# Nanobody replacements against a cupin domain

The target was a cupin domain from Actinomycetes: MGRRISGGNSLEIWRLRLPPNTSVEGVPHAPGTNEHLLVAAGRLTAGPTNDPRELAAGDLLAFAGDAPHTYRTTKTAADVTVVIASPVQT

The starting binder was a 122-residue nanobody: QVQLVETGGGLVQAGGSLRLSCAASGNIDIIYQAGWYRQAPGKQRELVAAINRYDNTKYADSVQGRFTISRDNAKNAVYLQMNSLTPEDTAVYFCNALFPDADRSGWLDAYWGQGTQVTVSS

Co-folded model of the target and the binder:
Amino acid sequence: MGRRISGGNSLEIWRLRLPPNTSVEGVPHAPGTNEHLLVAAGRLTAGPTNDPRELAAGDLLAFAGDAPHTYRTTKTAADVTVVIASPVQT
Amino acid sequence: QVQLVETGGGLVQAGGSLRLSCAASGNIDIIYQAGWYRQAPGKQRELVAAINRYDNTKYADSVQGRFTISRDNAKNAVYLQMNSLTPEDTAVYFCNALFPDADRSGWLDAYWGQGTQVTVSS
Repeated sequence: MGRRISGGNSLEIWRLRLPPNTSVEGVPHAPGTNEHLLVAAGRLTAGPTNDPRELAAGDLLAFAGDAPHTYRTTKTAADVTVVIASPVQT
Repeated sequence: QVQLVETGGGLVQAGGSLRLSCAASGNIDIIYQAGWYRQAPGKQRELVAAINRYDNTKYADSVQGRFTISRDNAKNAVYLQMNSLTPEDTAVYFCNALFPDADRSGWLDAYWGQGTQVTVSS
């Protein structure tokens, strides 16, 4: 259960585990959503589908989560904390 | 232990239809996101369609308007209705899903099925 509401936003916190040699395309979240990735272990390429970034353990990436995005691993698995901040609907 | 099993593949004539099913075993709270990917010989695996926990969807341009993804949370299943098939749709189709871990709150794992062959003849 990695969800709470703070400051007019819904906040989801997940620990995503990806096996090696995996590519997952992220379906856009709700409008106005921001996504932060903090890599706990391993390496992955992630972020907006048109501008993904290579990340290693300890790296943080923030991007607009309401647009198409991607997560890819090659040789290593990856363990990533994912924070999804969405506006609370009024 | 969650496992994904694809069914519904096979041989079909051009212009025909198939419905793929992907069922998850195990104790699943929700489907965080699920989708279908395909891989033709000599090509990279590509997204076909995906659906998330809000029922937002994403389709590859090449299948937009012909394929429809849906889910049934009560059955822990995801479906791909494929209409107006052409030989270019021939590939192995893989189900992918992200599920919360039933025993470890906040953990999210990615799962893949073994794939099902779809062959569209002229």

Numbering runs sequentially along each chain, without an antibody scheme. All structures and outcomes here were computed, and no affinity was measured.

The binder's CDR3 lay along a target strand, with G106 and L108 pairing backbones with target R15, and L108 also with R17. Binder Y32, P100 and L108 gathered around target W14, while D101 and D109 formed salt bridges with target R17. Binder Q33 and Y37 hydrogen-bonded to the backbone at target E25, and CDR2 reached target E12, V27 and P28. This design served as the current lead at the outset.

## 1. Y32I/L108N

Y32I/L108N left predicted binding about unchanged, and the current lead stayed. In CDR1, I32 still rested against target W14. In CDR3, N108 gave up leucine's contact with target L16 but hydrogen-bonded to the backbone of G2 and I13. The pose shifted and binder Q33 lost its hydrogen bonds, so gains may have offset losses.

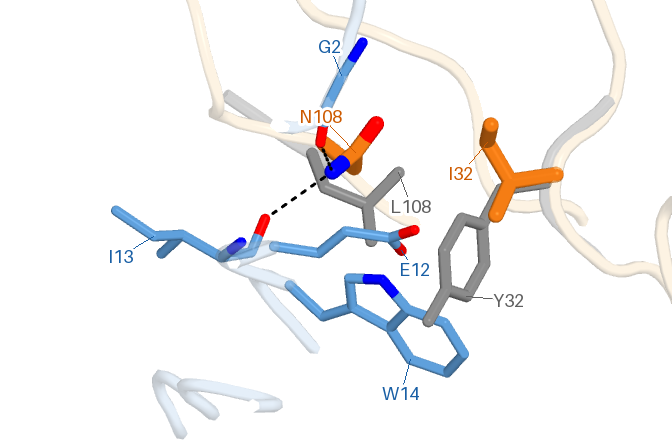
L108N and Y32I near target G2, E12, I13 and W14, with the old binder overlaid on the new pose, old side chains gray, new ones orange and target residues blue. These views use one predicted model apiece and draw its polar contacts as dashes; some don't hold up in repeat predictions, and the text doesn't count them.

## 2. Y32F/I51F/S105M/L108F

The Y32F/I51F/S105M/L108F variant lost predicted affinity and was set aside. F32 left target W14, M105 lost serine's hydrogen bond to target M1, and F51 in CDR2 made no lasting contact. F108 met target E12 and W14 in a shifted pose, perhaps because its ring fitted poorly where leucine had sat.

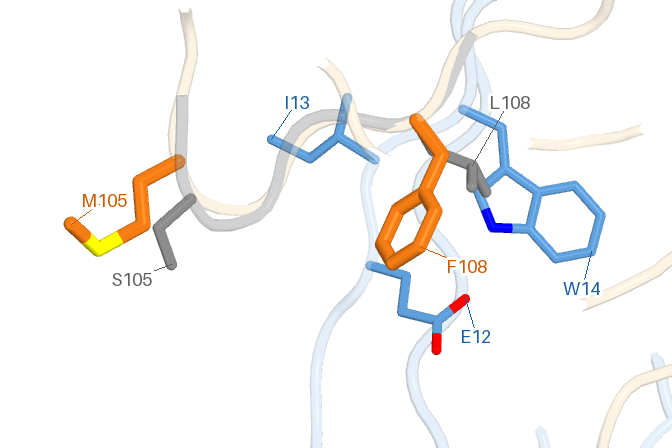
L108F and S105M with target E12, I13 and W14, the old binder overlaid on the new pose.

## 3. Q33I/T57Y

Introduced into this binder, Q33I/T57Y was a setback for predicted binding. I33 touched target G26 and V27 but, lacking an amide, could not keep glutamine's hydrogen bonds to the backbone of E25 and V27. That seems the likelier cause, since binder position 57 only grazed target V27 before and after.

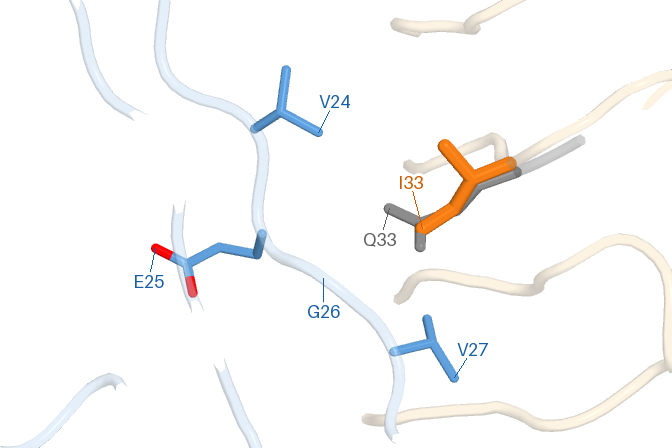
Q33I beside target V24, E25, G26 and V27.

## 4. Y32N/L98S

The Y32N/L98S candidate was dropped, with far weaker predicted binding. No reliable pose emerged, so its contacts were unknown. Y32 had covered target W14, and L98 in CDR3 had brushed target L16 and V24; smaller polar side chains may have suited these greasy surfaces poorly.

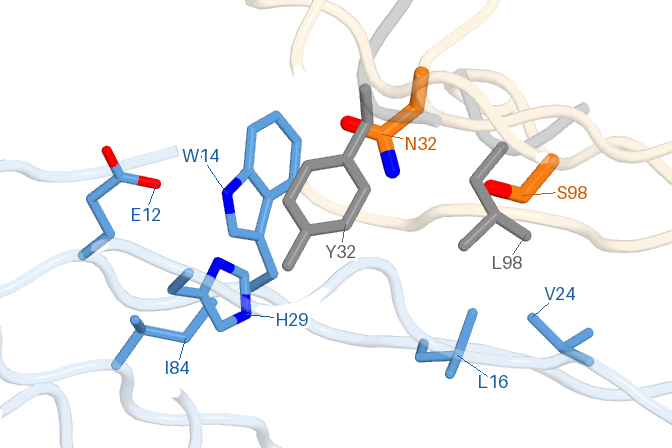
Y32N and L98S with target E12, W14, L16, V24, H29 and I84.

## 5. R53S/L98W/W107T/L108I

R53S/L98W/W107T/L108I was probably a worse binder, by prediction. S53 lost arginine's salt bridge to target E12, and T107 kept tryptophan's contact with target R15 but not R17. I108 preserved leucine's contacts, and W98 reached target L16 and L18. Binder N52 and N56 also lost hydrogen bonds to target P28, leaving no single culprit.

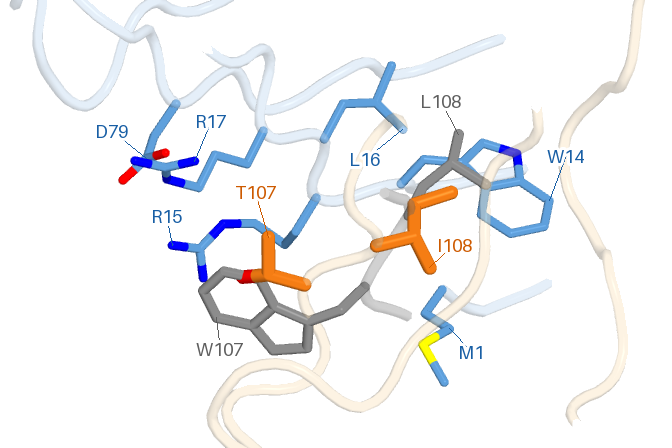
L108I and W107T among target M1, W14, R15, L16, R17 and D79.

## 6. L98N/D101S

Bearing L98N/D101S, the binder was predicted to bind far less strongly and had no dependable pose. N98 put a polar amide where leucine had approached target L16 and V24, and S101 removed a charge that had paired with target R17. This candidate alone could not separate the effects.

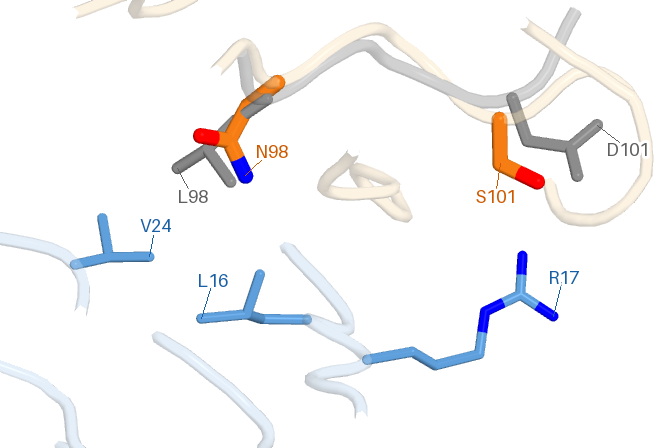
L98N and D101S near target L16, R17 and V24, the variant overlaid on the earlier pose.

## 7. A110V

The prediction was that A110V strengthened binding, and it became the current lead. The CDR3 alanine had only skimmed target R17, L18 and P19. Valine settled against P19 and V24, and binder L98 also closed onto V24. The larger nonpolar side chain plausibly filled spare room.

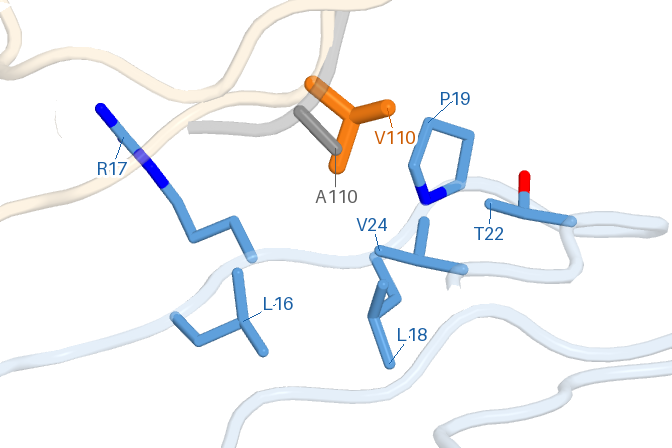
A110V among target L16, R17, L18, P19, T22 and V24.

## 8. D101K

The D101K variant roughly kept its predicted affinity and was not adopted. Lysine lost the salt bridge to target R17 and found no stable partner. That bridge therefore looked dispensable, which points toward L98N as the problem in candidate 6.

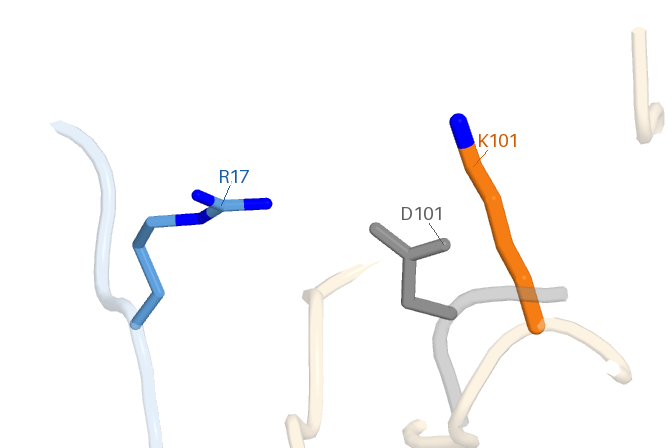
D101K near target R17.

## 9. R53H/S105F/G106Y/L108P

Introduced together, R53H/S105F/G106Y/L108P were a large setback for predicted binding, with no trustworthy pose. Proline has no backbone NH, so P108 could not fully reproduce leucine's pairing with the target strand. Y106 may have crowded the neighboring pairing with target R15, and H53 replaced the partner of target E12. S105 had lacked a stable contact in the current lead.

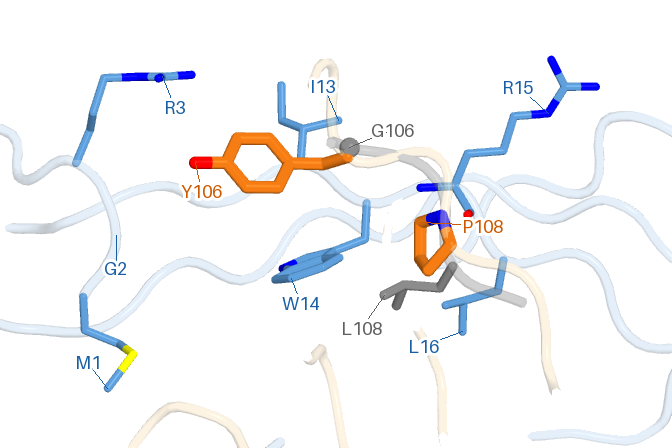
L108P and G106Y with target M1, G2, R3, I13, W14, R15 and L16.

## 10. L98F/V110S

The L98F/V110S candidate was dropped for weaker predicted binding. F98 added target L16 to its V24 contact, but S110 gave up valine's fit against P19 and V24, and binder K58 lost its salt bridge to target E25. The result was consistent with position 110 needing nonpolar bulk.

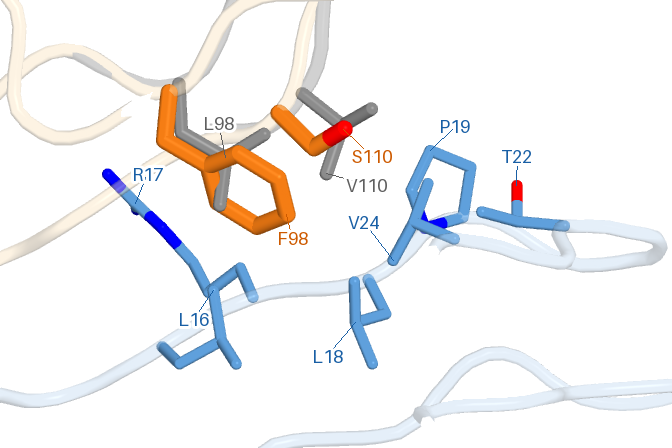
V110S and L98F among target L16, R17, L18, P19, T22 and V24.

## 11. L108A

L108A was predicted to be a far worse binder. Alanine kept backbone pairing with target R15 but lost that with R17, along with leucine's contacts to W14 and L16. Binder G106 also came unpaired. The side chain apparently helped hold the loop in place, a role that asparagine in candidate 1 may have filled through different contacts.

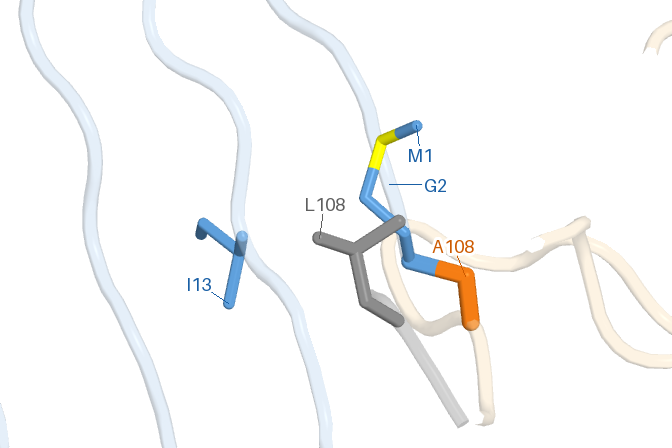
L108A with target M1, G2 and I13, the old binder overlaid on the new pose.

## 12. Y32S/D101G

Bearing Y32S/D101G, the binder was expected to bind far less strongly. Tyrosine had lain against target W14 and I84, whereas serine scarcely reached W14. G101 lost the salt bridge to target R17, though binder D103 formed one. Since D101K was tolerated, Y32S was the stronger suspect, but glycine may also have loosened CDR3.

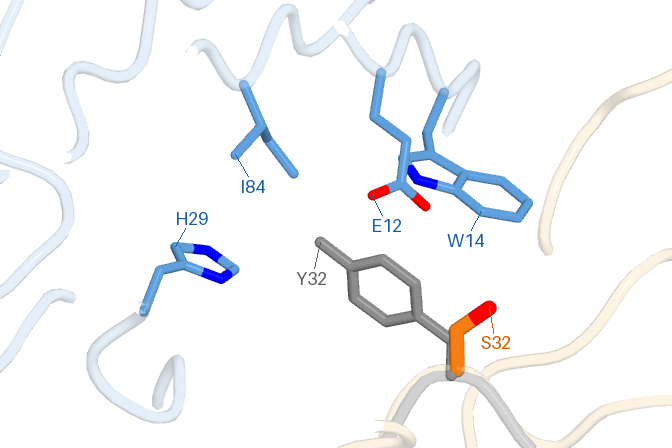
Y32S with target E12, W14, H29 and I84.

## 13. R104E/W107V

The prediction was that R104E/W107V strengthened binding, making it the current lead. Binder R104 had no lasting contact, and in the starting design had sat near the like charge of target R17. Glutamate formed a salt bridge there, while V107 retained tryptophan's contacts with target R15 and R17. Charge matching was a plausible explanation, though neither replacement was tried alone.

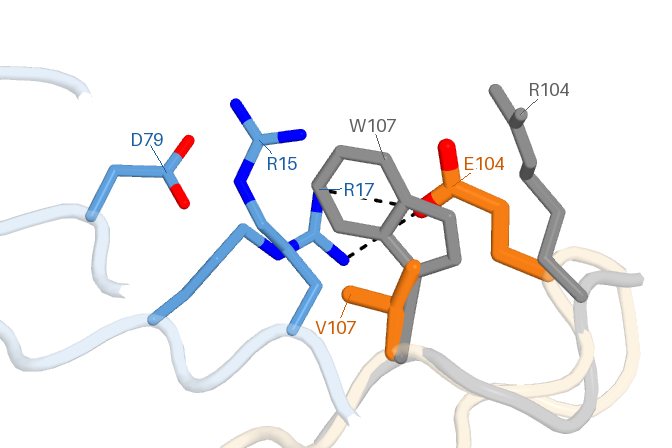
W107V and R104E near target R15, R17 and D79.

## 14. D29R/Q33Y

The D29R/Q33Y variant lost a great deal of predicted affinity. Binder position 29 stayed clear of the target. Y33 lay against target V24 and E25 and kept a backbone hydrogen bond to E25, but lost glutamine's hold on V27. Binder N56 also released target P28, suggesting that the ring disturbed this edge of the interface.

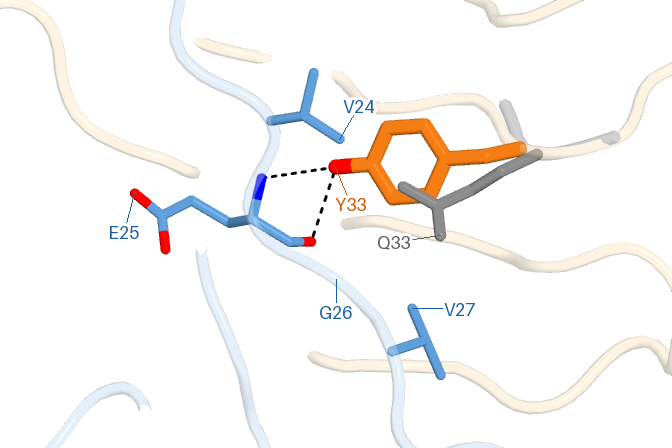
Q33Y beside target V24, E25, G26 and V27.

## 15. I30G/N56R/L98M/S105E

Introduced into this binder, I30G/N56R/L98M/S105E improved predicted binding and became the current lead. In CDR2, R56 exchanged a backbone hydrogen bond to target P28 for contact with H29 and A30, as its long side chain allowed. M98 stayed against target V24, G30 made no stable contact, and E105 only brushed target M1. With binder Y32 leaving target I84 and V110 leaving V24, the contacts did not clearly explain the gain.

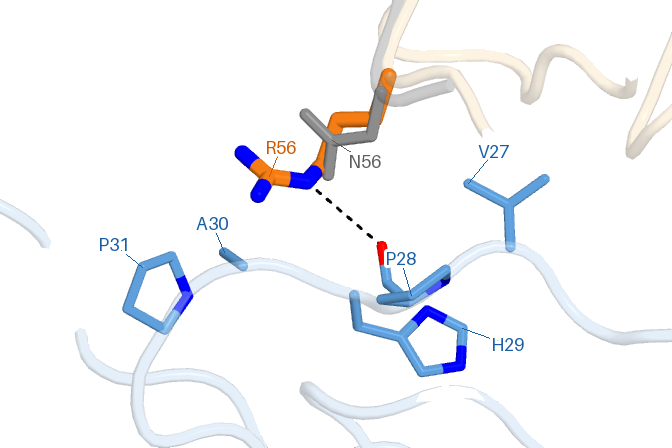
N56R beside target V27, P28, H29, A30 and P31.

## 16. F99L/P100I

The F99L/P100I candidate was kept, with stronger predicted binding. Position 99 stayed off the target, and I100 touched target W14 as proline had. Binder M98 gained contact with target Y71, and Y54 nestled against target E12. Removing proline's constraint may have let CDR3 settle, although either replacement could have contributed.

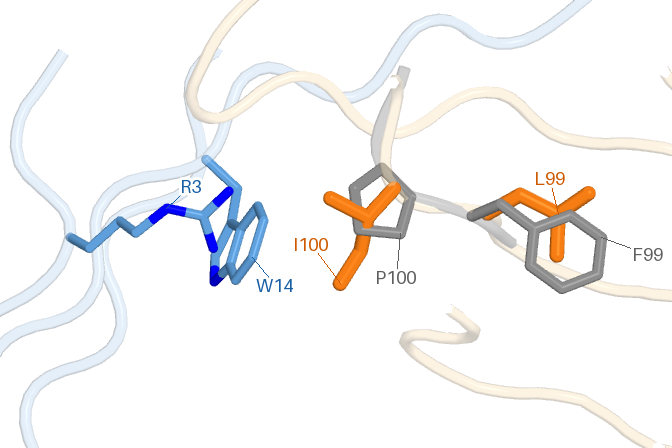
P100I and F99L near target R3 and W14.

## What the predictions favor

The best design was candidate 16, predicted to bind far better than the start, with a confidently modelled interface. It carried I30G/N56R/L98M/F99L/P100I/R104E/S105E/W107V/A110V.

Its sequence was: QVQLVETGGGLVQAGGSLRLSCAASGNIDGIYQAGWYRQAPGKQRELVAAINRYDRTKYADSVQGRFTISRDNAKNAVYLQMNSLTPEDTAVYFCNAMLIDADEEGVLDVYWGQGTQVTVSS

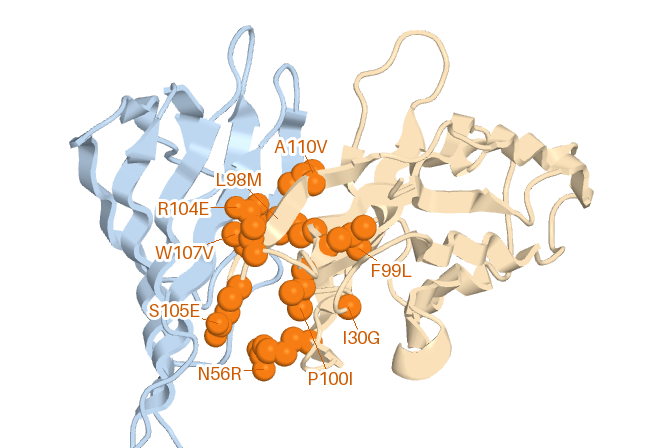
The whole final complex, target pale blue and binder pale orange, with side chains that differ from the start shown as orange spheres.

The predictions favor a CDR3 that pairs with the target strand at R15 and R17 through binder G106 and L108. Around target W14, they favor substantial nonpolar side chains: leucine at 108, isoleucine at 100 and tyrosine at 32. Methionine or leucine at binder 98 and valine at 110 suit the patch formed by target V24 and P19.

The favored polar contacts are binder Q33 with the target backbone at E25 and V27, R53 with target E12, and acidic residues such as E104 and D109 with target R17, although D101 appeared optional. The predictions disfavor alanine or proline at 108, small polar residues at 32, 98 or 110, and isoleucine or tyrosine at 33. Of these positional preferences, those for valine at 110 and against alanine at 108 rest on single replacements; the rest are inferred from combinations and contacts.